# Side-chain variants of a nanobody against *Coxiella burnetii* Mip

The starting design was a 116-residue nanobody (VHH) set against the FKBP-type domain of Mip, a peptidyl-prolyl cis-trans isomerase from *Coxiella burnetii*. All complexes were modelled, and all binding outcomes were predicted from them rather than measured.

Target sequence: NDEVTVNYEGRLINGTVFDSSYKRGQPATFPLKSVIKGWQEALTRMKPGAIWEIYVPPQLAYGEQGAPGVIGPNEALIFKVNLISVKKK

Starting nanobody sequence: QLQLVESGGGLVQAGGSMRLSCAASGSILNSILGWHRQAPGKQRELVAAIAFDVINYDDSVKGRFTISRDNTKNTVYLQMNSLKVEDTAVYYCARWRLLLDEGVYWGQGTQVTVSS

Predicted structure:
């Protein structure tokens, strides 16, 4: 039940930012097993302190459904992820 | 379990205004919140959505409807002005969180009826 603390920015392929921990002014903490699949794959390979830019195909993000009002169907996404810490639970 | 309860619906004459509220049983921080509607015989459709730095409206309601949120009251609102008969529908509040693979929570809906 690990939790990860990250700073991140998520963008659509056209460059539109749809989510950012920096705009909220603090890092975000998520249960690793509960995040979207593309993040689970990346975070398990990252070490604390790493900053990765990852490209997530829709099958590993929001698929055909998207996130209505924010992310359209079958959208690939770009994330810049800074893994700050991992807390084992 | 997170619960969403809509209120504020009812009967209104065309051209009138109405405000819907959606109270959540828990925190709505880090949430995408939306209003959807379903008219008789139609599929449920997005009306408006709000996240921290993104607000989107369906083209049919732009300029007439305004979505807003009060994080301290865990409530999202839909202000509907210049109502038209075609806005008649059951309006549903919806919530999900980006980055979490947990699905969408839906309210039970509130009826809005616009008479000519």
């Amino acid at each position: 039940n690990d939790e990860v603390t990250v700073n991140y920015e998520g963008r659509l392929i056209n460059g539109t930012v749809f989510d950012s921990s920096y705009k909220r002014g603090q890092p975000a903490t998520f249960p690793l097993k509960s995040v979207i699949k593309g993040w689970q794959e990346a975070l398990t390979r990252m070490k604390p302190g790493a900053i990765w830019e990852i490209y997530v195909p829709p099958q590993l993000a929001y698929g055909e459904q998207g996130a209505p009002g924010v992310i359209g169907p079958n959208e690939a996404l770009i994330f810049k992820v800074n893994l700050i810490s991992v807390k084992k639970k | 379990q997170l619960q969403l309860v809509e209120s504020g619906g009812g009967l209104v004459q065309a051209g009138g205004s109405m405000r819907l509220s959606c109270a959540a049983s828990g925190s709505i921080l880090n949430s995408i919140l939306g209003w959807h509607r379903q008219a008789p015989g139609k599929q449920r459709e997005l009306v408006a959505a709000i996240a921290f730095d993104v607000i989107n409206y369906d083209d049919s309601v732009k300029g007439r409807f305004t979505i807003s949120r009060d994080n301290t009251k865990n409530t999202v609102y839909l202000q509907m002005n210049s109502l038209k008969v075609e806005d008649t529908a059951v309006y549903y509040c919806a919530r999900w969180r980006l980055l979490l693979d947990e699905g969408v929570y839906w309210g039970q809906g509130t009826q809005v009826t616009v008479s000519s």

Numbering ran sequentially along each chain, without an antibody scheme. The nanobody's CDR3 placed Leu99 in an aromatic pocket formed by Mip Tyr8, Phe30, Trp39 and Phe79, with backbone hydrogen bonds holding the loop alongside. Binder Ile32, Ala49, Asn56 and Trp96 met the Mip loop spanning Ala67 to Val70. In CDR2, Phe52 lay against Mip Arg24, and Asp53 formed a salt bridge with Mip Lys23.

Each round mutated the best design so far, termed the reference, and was judged against it.

## Round 1: Asn30Ser and Asp53Tyr

Asn30 in CDR1 grazed Mip Arg24, while Asp53 paired with Lys23 on the same target helix. Predicted binding by the Asn30Ser/Asp53Tyr variant resembled that of the reference, which was retained. Ser30 made no lasting contact, and Tyr53 rested against Lys23. The salt bridge appeared replaceable, perhaps because ring packing along the lysine compensated.

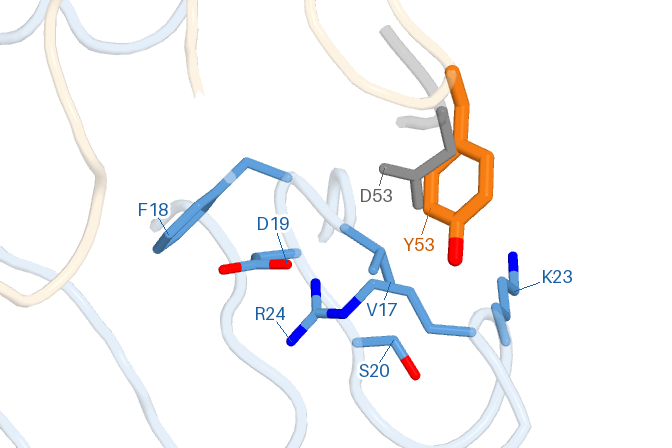
Asp53Tyr near Mip Lys23 and Arg24, with the old side chain in gray, the new one in orange and target residues in blue. Each close-up shows one of several predicted models, with close polar atoms joined by dashes; only those that persist from model to model count as bonds in the text.

## Round 2: Leu98Phe and Leu99Asp

In CDR3, Leu98 touched Mip Asp19, and Leu99 occupied the aromatic pocket. With Leu98Phe and Leu99Asp, binding was predicted to be poorer, and neither was kept. The variant could not be placed reliably, leaving its contacts unknown. Burying a carboxylate among aromatic rings was a plausible cause, although the mutations were not separated.

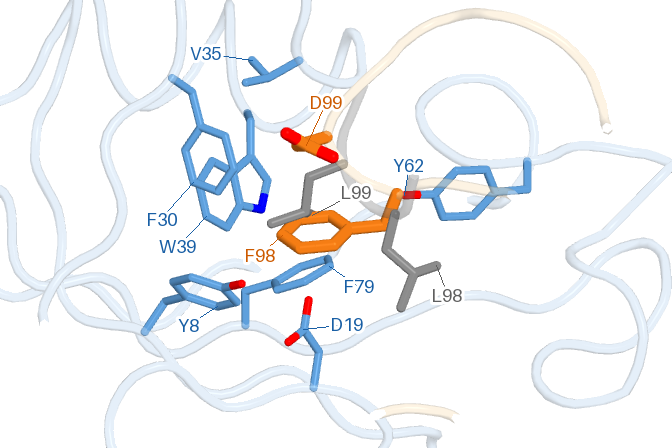
Leu99Asp and Leu98Phe with Mip Tyr8, Asp19, Phe30, Trp39 and Phe79.

## Round 3: Asn56Ser and Leu100Asp

Asn56 in CDR2 hydrogen-bonded to the backbone of Mip Gly69, and Leu100 in CDR3 covered Mip Phe30, Ser34 and Val35. Given Asn56Ser and Leu100Asp, the model expected diminished binding, so the reference stood. No dependable binding geometry emerged. Serine may have been too short for the hydrogen bond, aspartate too polar for the largely nonpolar patch, or both.

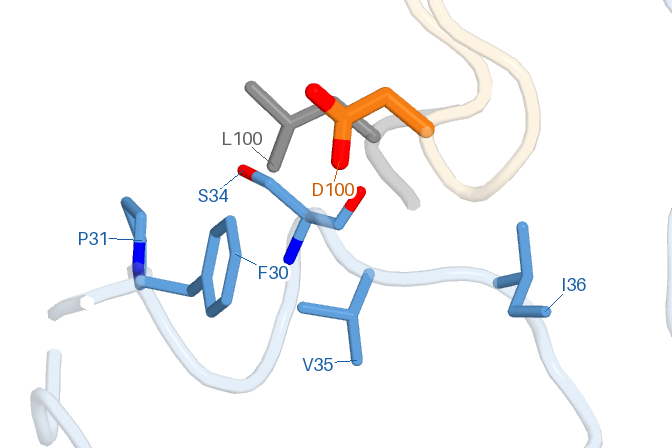
Leu100Asp beside Mip Phe30, Ser34 and Val35, with the variant overlaid on the earlier design's pose.

## Round 4: Leu99Gly

Besides filling the pocket, binder Leu99 hydrogen-bonded through its backbone to Mip Ile36 and Tyr62. Following Leu99Gly, the target was predicted to be bound less well than by the reference, and the mutation was dropped. The variant's position on Mip was uncertain. Glycine probably left the pocket empty and made the loop more flexible.

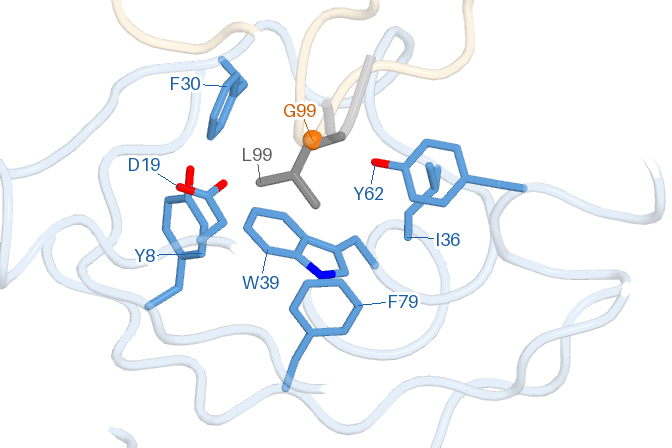
Leu99Gly among Mip Tyr8, Phe30, Ile36, Trp39, Tyr62 and Phe79.

## Round 5: Ile32Leu and Val104Ile

Ile32 in CDR1 lay against Mip Ala67 and Val70, whereas Val104 in CDR3 had no persistent partner. Predicted binding by the Ile32Leu/Val104Ile variant surpassed that of the reference, which it replaced. Leu32 kept the same partners, Ile104 still made no stable contact, and binder Phe52 additionally reached Mip Asp19. These small differences did not clearly explain the gain.

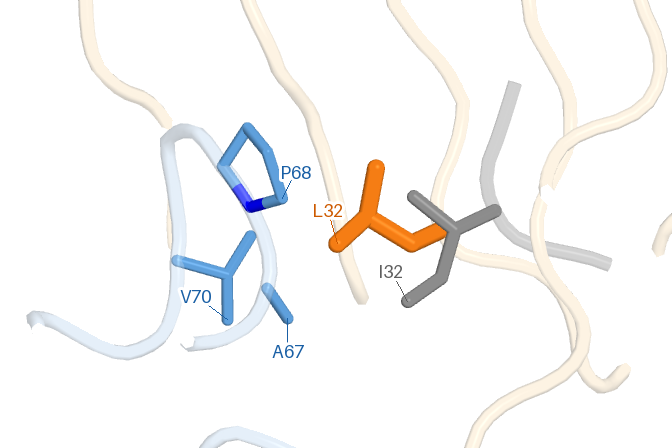
Ile32Leu beside Mip Ala67, Pro68 and Val70.

## Round 6: Asp53Ile and Leu98Val

Binder Asp53 held the salt bridge to Mip Lys23, and Leu98 contacted Mip Asp19. With Asp53Ile and Leu98Val, binding was expected to be poorer, and the pair was set aside. No trustworthy complex was obtained. Because round 1 had tolerated loss of the salt bridge, the β-branched shape of either new residue, or valine's shorter reach, seemed a likelier cause.

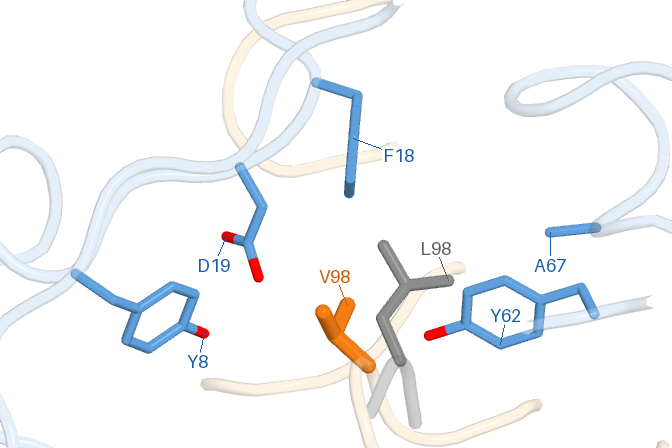
Leu98Val with Mip Phe18, Asp19 and Tyr62.

## Round 7: Val54Ile

Val54 in CDR2 touched Mip Val70 in the reference. Given Val54Ile, the model expected essentially unaltered binding, and valine was retained. Ile54 reached Mip Phe18 as well as Val70, but the added nonpolar contact apparently contributed little.

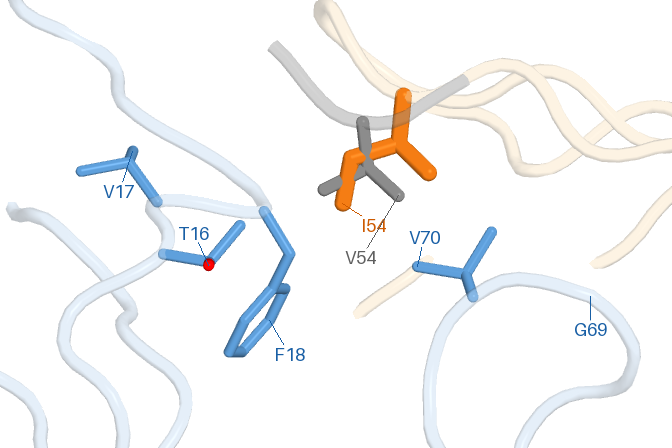
Val54Ile near Mip Phe18 and Val70.

## Round 8: Leu32Thr and Phe52Gln

Binder Leu32 met Mip Ala67 and Val70, and Phe52 met Mip Asp19 and Arg24. Following Leu32Thr and Phe52Gln, the target was predicted to be bound about as well as by the reference, which stayed in place. Thr32 only brushed Val70, Gln52 kept Arg24 alone, and binder Ala51 lost its contact with Val70. The thinner packing carried no evident cost, suggesting that these contacts were secondary.

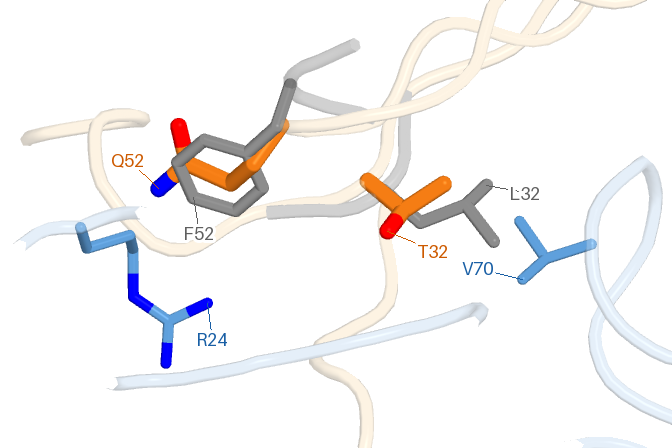
Phe52Gln and Leu32Thr with Mip Arg24 and Val70, the old binder overlaid on the new pose.

## Round 9: Phe52Leu and Trp96Arg

Binder Phe52 rested on Mip Asp19 and Arg24, while Trp96 in CDR3 spanned Mip Tyr62, Gly66, Ala67 and Pro68. Computed binding by the Phe52Leu/Trp96Arg variant exceeded that of the reference, and both mutations were carried forward.

Leu52 settled against Mip Val17, Phe18, Asp19 and Lys23. Arg96 stayed on Tyr62 and hydrogen-bonded to Mip Gln65 and the Gly66 backbone, while binder Asn30 lost a hydrogen bond to Arg24. Leucine may have fitted its surface more closely, and arginine offered donors suited to the loop's polar groups, but neither effect was isolated.

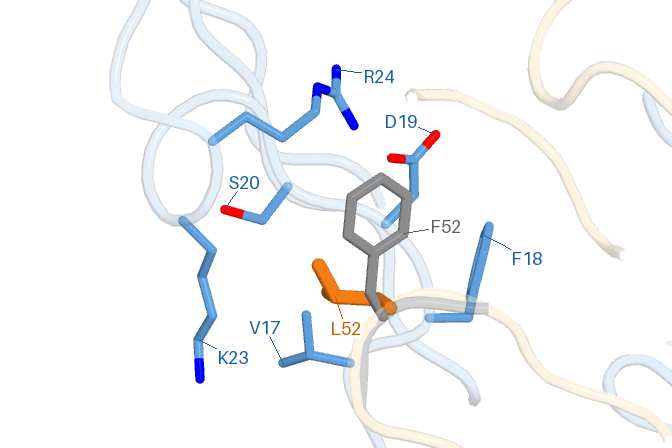
Phe52Leu with Mip Val17, Phe18, Asp19, Lys23 and Arg24.

## Round 10: Leu98Asn

Binder Leu98 leaned on Mip Asp19. With Leu98Asn, binding was predicted to be comparable, so leucine remained. Asn98 kept that contact and added a hydrogen bond to Asp19. Binder Asn30 and Arg96 gained hydrogen bonds to Mip Arg24 and the Tyr62 backbone, respectively, while Val54 parted from Mip Val70. The new bonds may only have repaid the cost of stripping water from polar groups.

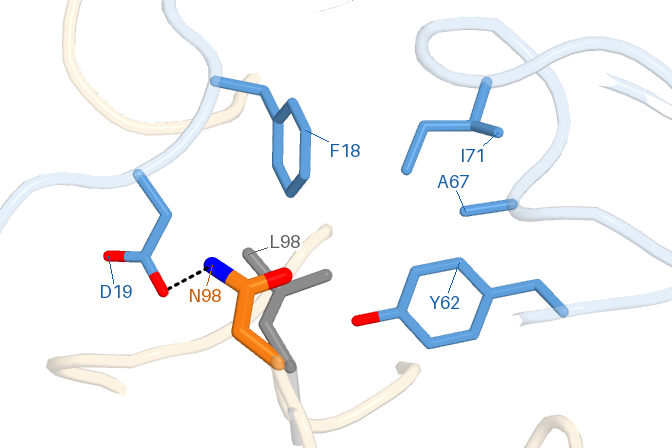
Leu98Asn beside Mip Phe18, Asp19 and Tyr62.

## Round 11: Asp101Tyr

Asp101 in CDR3 shared a main-chain hydrogen bond with Mip Ser34. Given Asp101Tyr, the model expected diminished binding, and aspartate was kept. Tyr101 preserved that bond, lay along Mip Val35, Ile36 and Lys37, and hydrogen-bonded to the Lys37 backbone. Binder Leu98 and Leu99 also gained packing, but Ile104 lost a contact it had by then formed with Mip Pro68. The added contacts did not account for the decline; removing a negative charge near Lys37 was one possible cause.

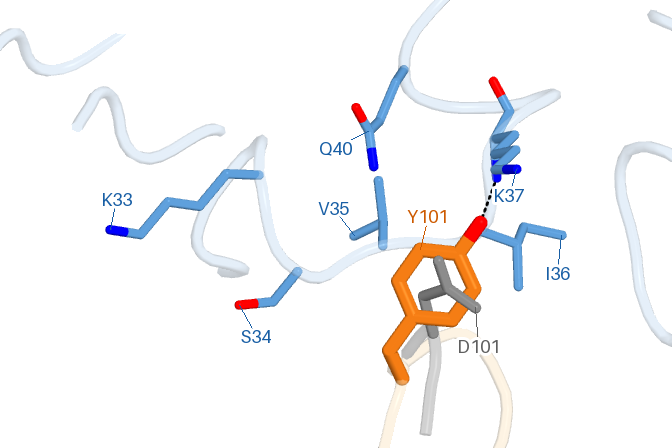
Asp101Tyr alongside Mip Ser34, Val35, Ile36 and Lys37.

## Round 12: Leu99Pro

Binder Leu99 still contacted Mip Tyr8, Phe30, Trp39 and Phe79, with backbone bonds to Ile36 and Tyr62. Following Leu99Pro, the target was predicted to be bound better, and the variant became the reference.

Pro99 kept all of these partners except Phe79 and Tyr62, the latter now bonding to the backbone of binder Leu100. Arg96 gained contact with Mip Ala67, and Leu98 with Mip Phe18. Proline probably stiffened the loop while supplying a nonpolar ring, a natural match for a prolyl isomerase pocket.

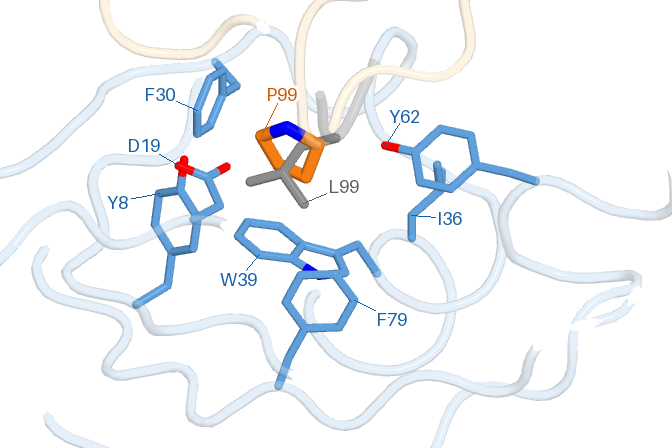
Leu99Pro among Mip Tyr8, Phe30, Ile36, Trp39 and Tyr62.

## Round 13: Leu32Val and Ala51Met

Binder Leu32 touched Mip Ala67 and Val70, and Ala51 in CDR2 reached only Val70. Modelled binding by the Leu32Val/Ala51Met variant surpassed that of the reference, and both mutations were adopted.

Val32 kept the same partners, while Met51 extended across Mip Phe18, Asp19 and Val70. Framework Leu46 gained Mip Pro68, and binder Leu52 exchanged Mip Val17 for Ser20. Binder Leu98 lost Asp19, and Leu100 lost its bond to Mip Tyr62. Methionine plausibly filled space that alanine had left open, with the smaller valine perhaps making room, although neither was tested alone.

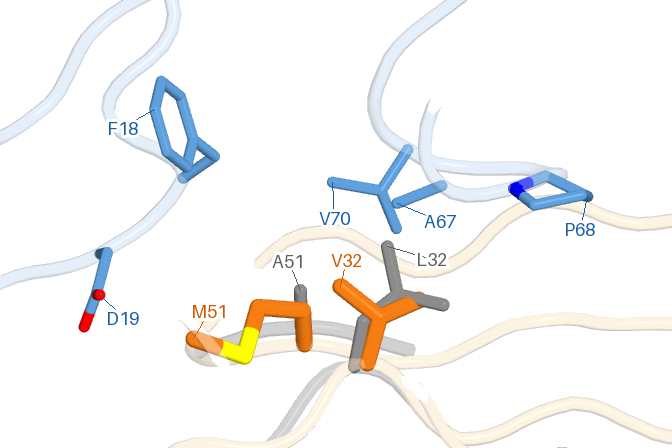
Leu32Val and Ala51Met with Mip Phe18, Asp19, Ala67 and Val70.

## Round 14: Arg96Leu and Leu98Phe

Binder Arg96 lay on Mip Tyr62 and Ala67 and hydrogen-bonded to Gln65 and Gly66; binder Leu98 sat against Mip Phe18 and Tyr62. With Arg96Leu and Leu98Phe, binding was predicted to be far poorer, and both were discarded.

Leu96 kept the packing but neither hydrogen bond, and binder Val32 lost Ala67. Phe98 added Mip Asp19, Ala67, Val70 and Ile71, and binder Leu100 regained its bond to Tyr62. Loss of arginine's polar contacts, possibly compounded by crowding from the phenyl ring, seemed to outweigh these additions.

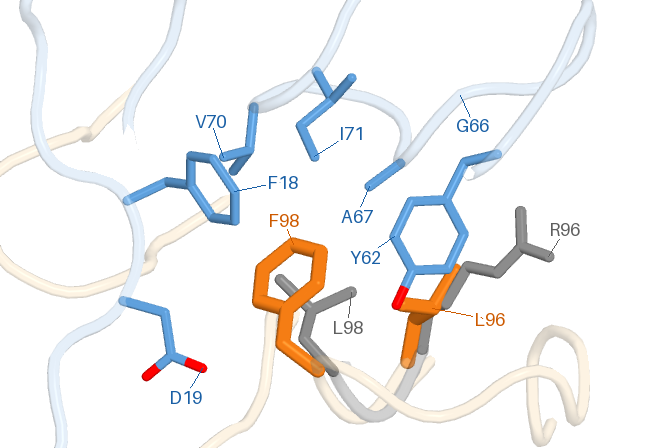
Leu98Phe and Arg96Leu with Mip Phe18, Tyr62, Gly66, Ala67 and Ile71.

## Round 15: Arg96Tyr

Binder Arg96 linked CDR3 to Mip Gln65 and the Gly66 backbone. Given Arg96Tyr, the model expected diminished binding, and arginine stayed. Tyr96 lay instead on Mip Ala67, Pro68 and Val70, bonding to the Pro68 backbone. Binder Pro99 and Leu100 gained contacts, while Val32, Leu52 and Ile104 lost some. This single mutation supported a specific role for arginine, probably through its charge or hydrogen-bond geometry.

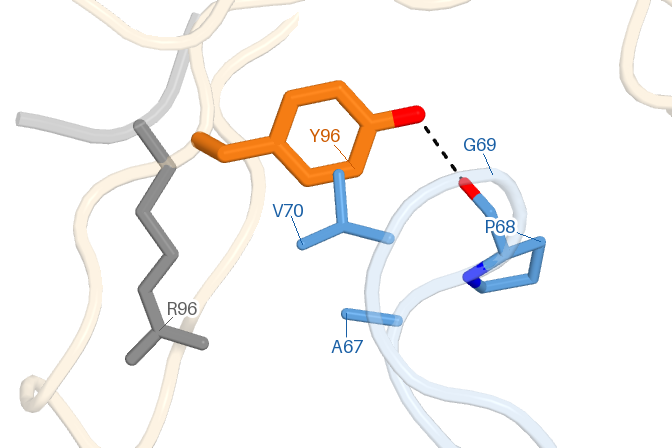
Arg96Tyr near Mip Ala67, Pro68 and Val70, the old binder overlaid on the new pose.

## Round 16: Leu100Ile and Ile104Leu

Binder Leu100 covered Mip Phe30, Ser34 and Val35, and Ile104 touched Mip Gln65 and Pro68. Following Leu100Ile and Ile104Leu, the target was predicted to be bound about as well as by the reference, which was retained. Ile100 lost Val35, whereas Leu104 kept both partners and added a backbone hydrogen bond to Gln65. Binder Arg96 gained a bond to the Mip Tyr62 backbone, and Leu98 regained Mip Asp19. Exchanging these isomers apparently preserved enough nonpolar packing.

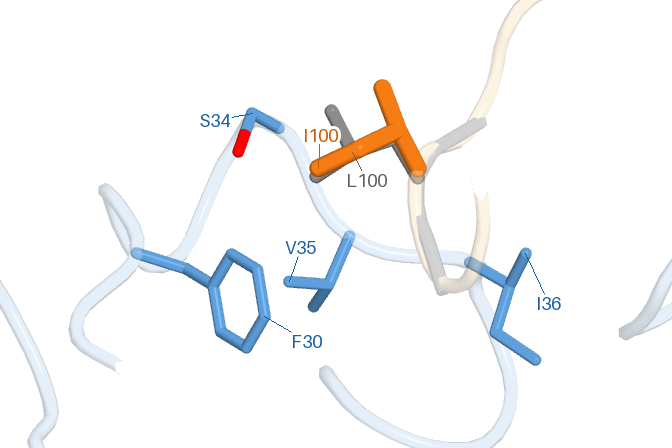
Leu100Ile beside Mip Phe30, Ser34, Val35 and Ile36.

## The final design and what Mip favored

The best design overall came from round 13, and its predicted binding was far better than that of the start. It carried Ile32Val, Ala51Met, Phe52Leu, Trp96Arg, Leu99Pro and Val104Ile, and its interface was modelled with confidence.

Final nanobody sequence: QLQLVESGGGLVQAGGSMRLSCAASGSILNSVLGWHRQAPGKQRELVAAIMLDVINYDDSVKGRFTISRDNTKNTVYLQMNSLKVEDTAVYYCARRRLPLDEGIYWGQGTQVTVSS

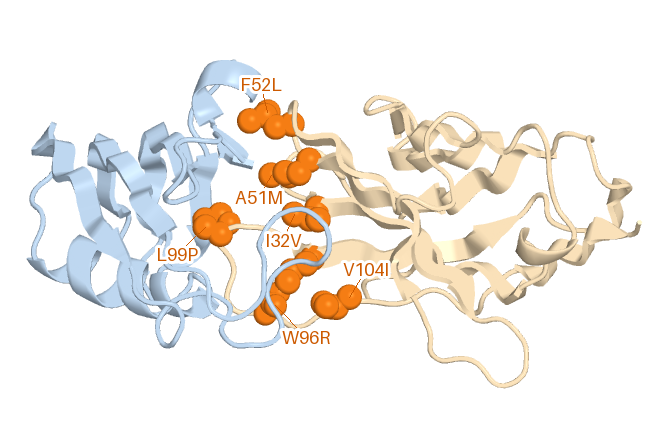
The final complex, with Mip in pale blue, the nanobody in pale orange and side chains that differ from the start as orange spheres.

The predictions favored an interface centred on CDR3. Binder position 99 did best with proline in the pocket of Mip Tyr8, Phe30 and Trp39, and position 96 with arginine bonding to Mip Gln65 and Gly66. Around these, the models accepted leucine or asparagine at 98 and leucine or isoleucine at 100, and preferred aspartate to tyrosine at 101.

Outside CDR3, they favored nonaromatic, hydrophobic side chains: Met51 and Leu52 over Mip Phe18 and Asp19, and Val32 against Mip Ala67 and Val70, although each arrived with a second mutation. Binder positions 30, 54 and 104 tolerated conservative changes, and 53 tolerated tyrosine.

The predictions disfavored glycine at 99 and tyrosine at 96 or 101. Paired mutations also argued, less directly, against aspartate at 99 or 100, leucine at 96, phenylalanine or valine at 98, isoleucine at 53 and serine at 56. Added contacts alone were a poor guide, since large aromatic residues in CDR3 could touch more of Mip in variants whose predicted binding fell.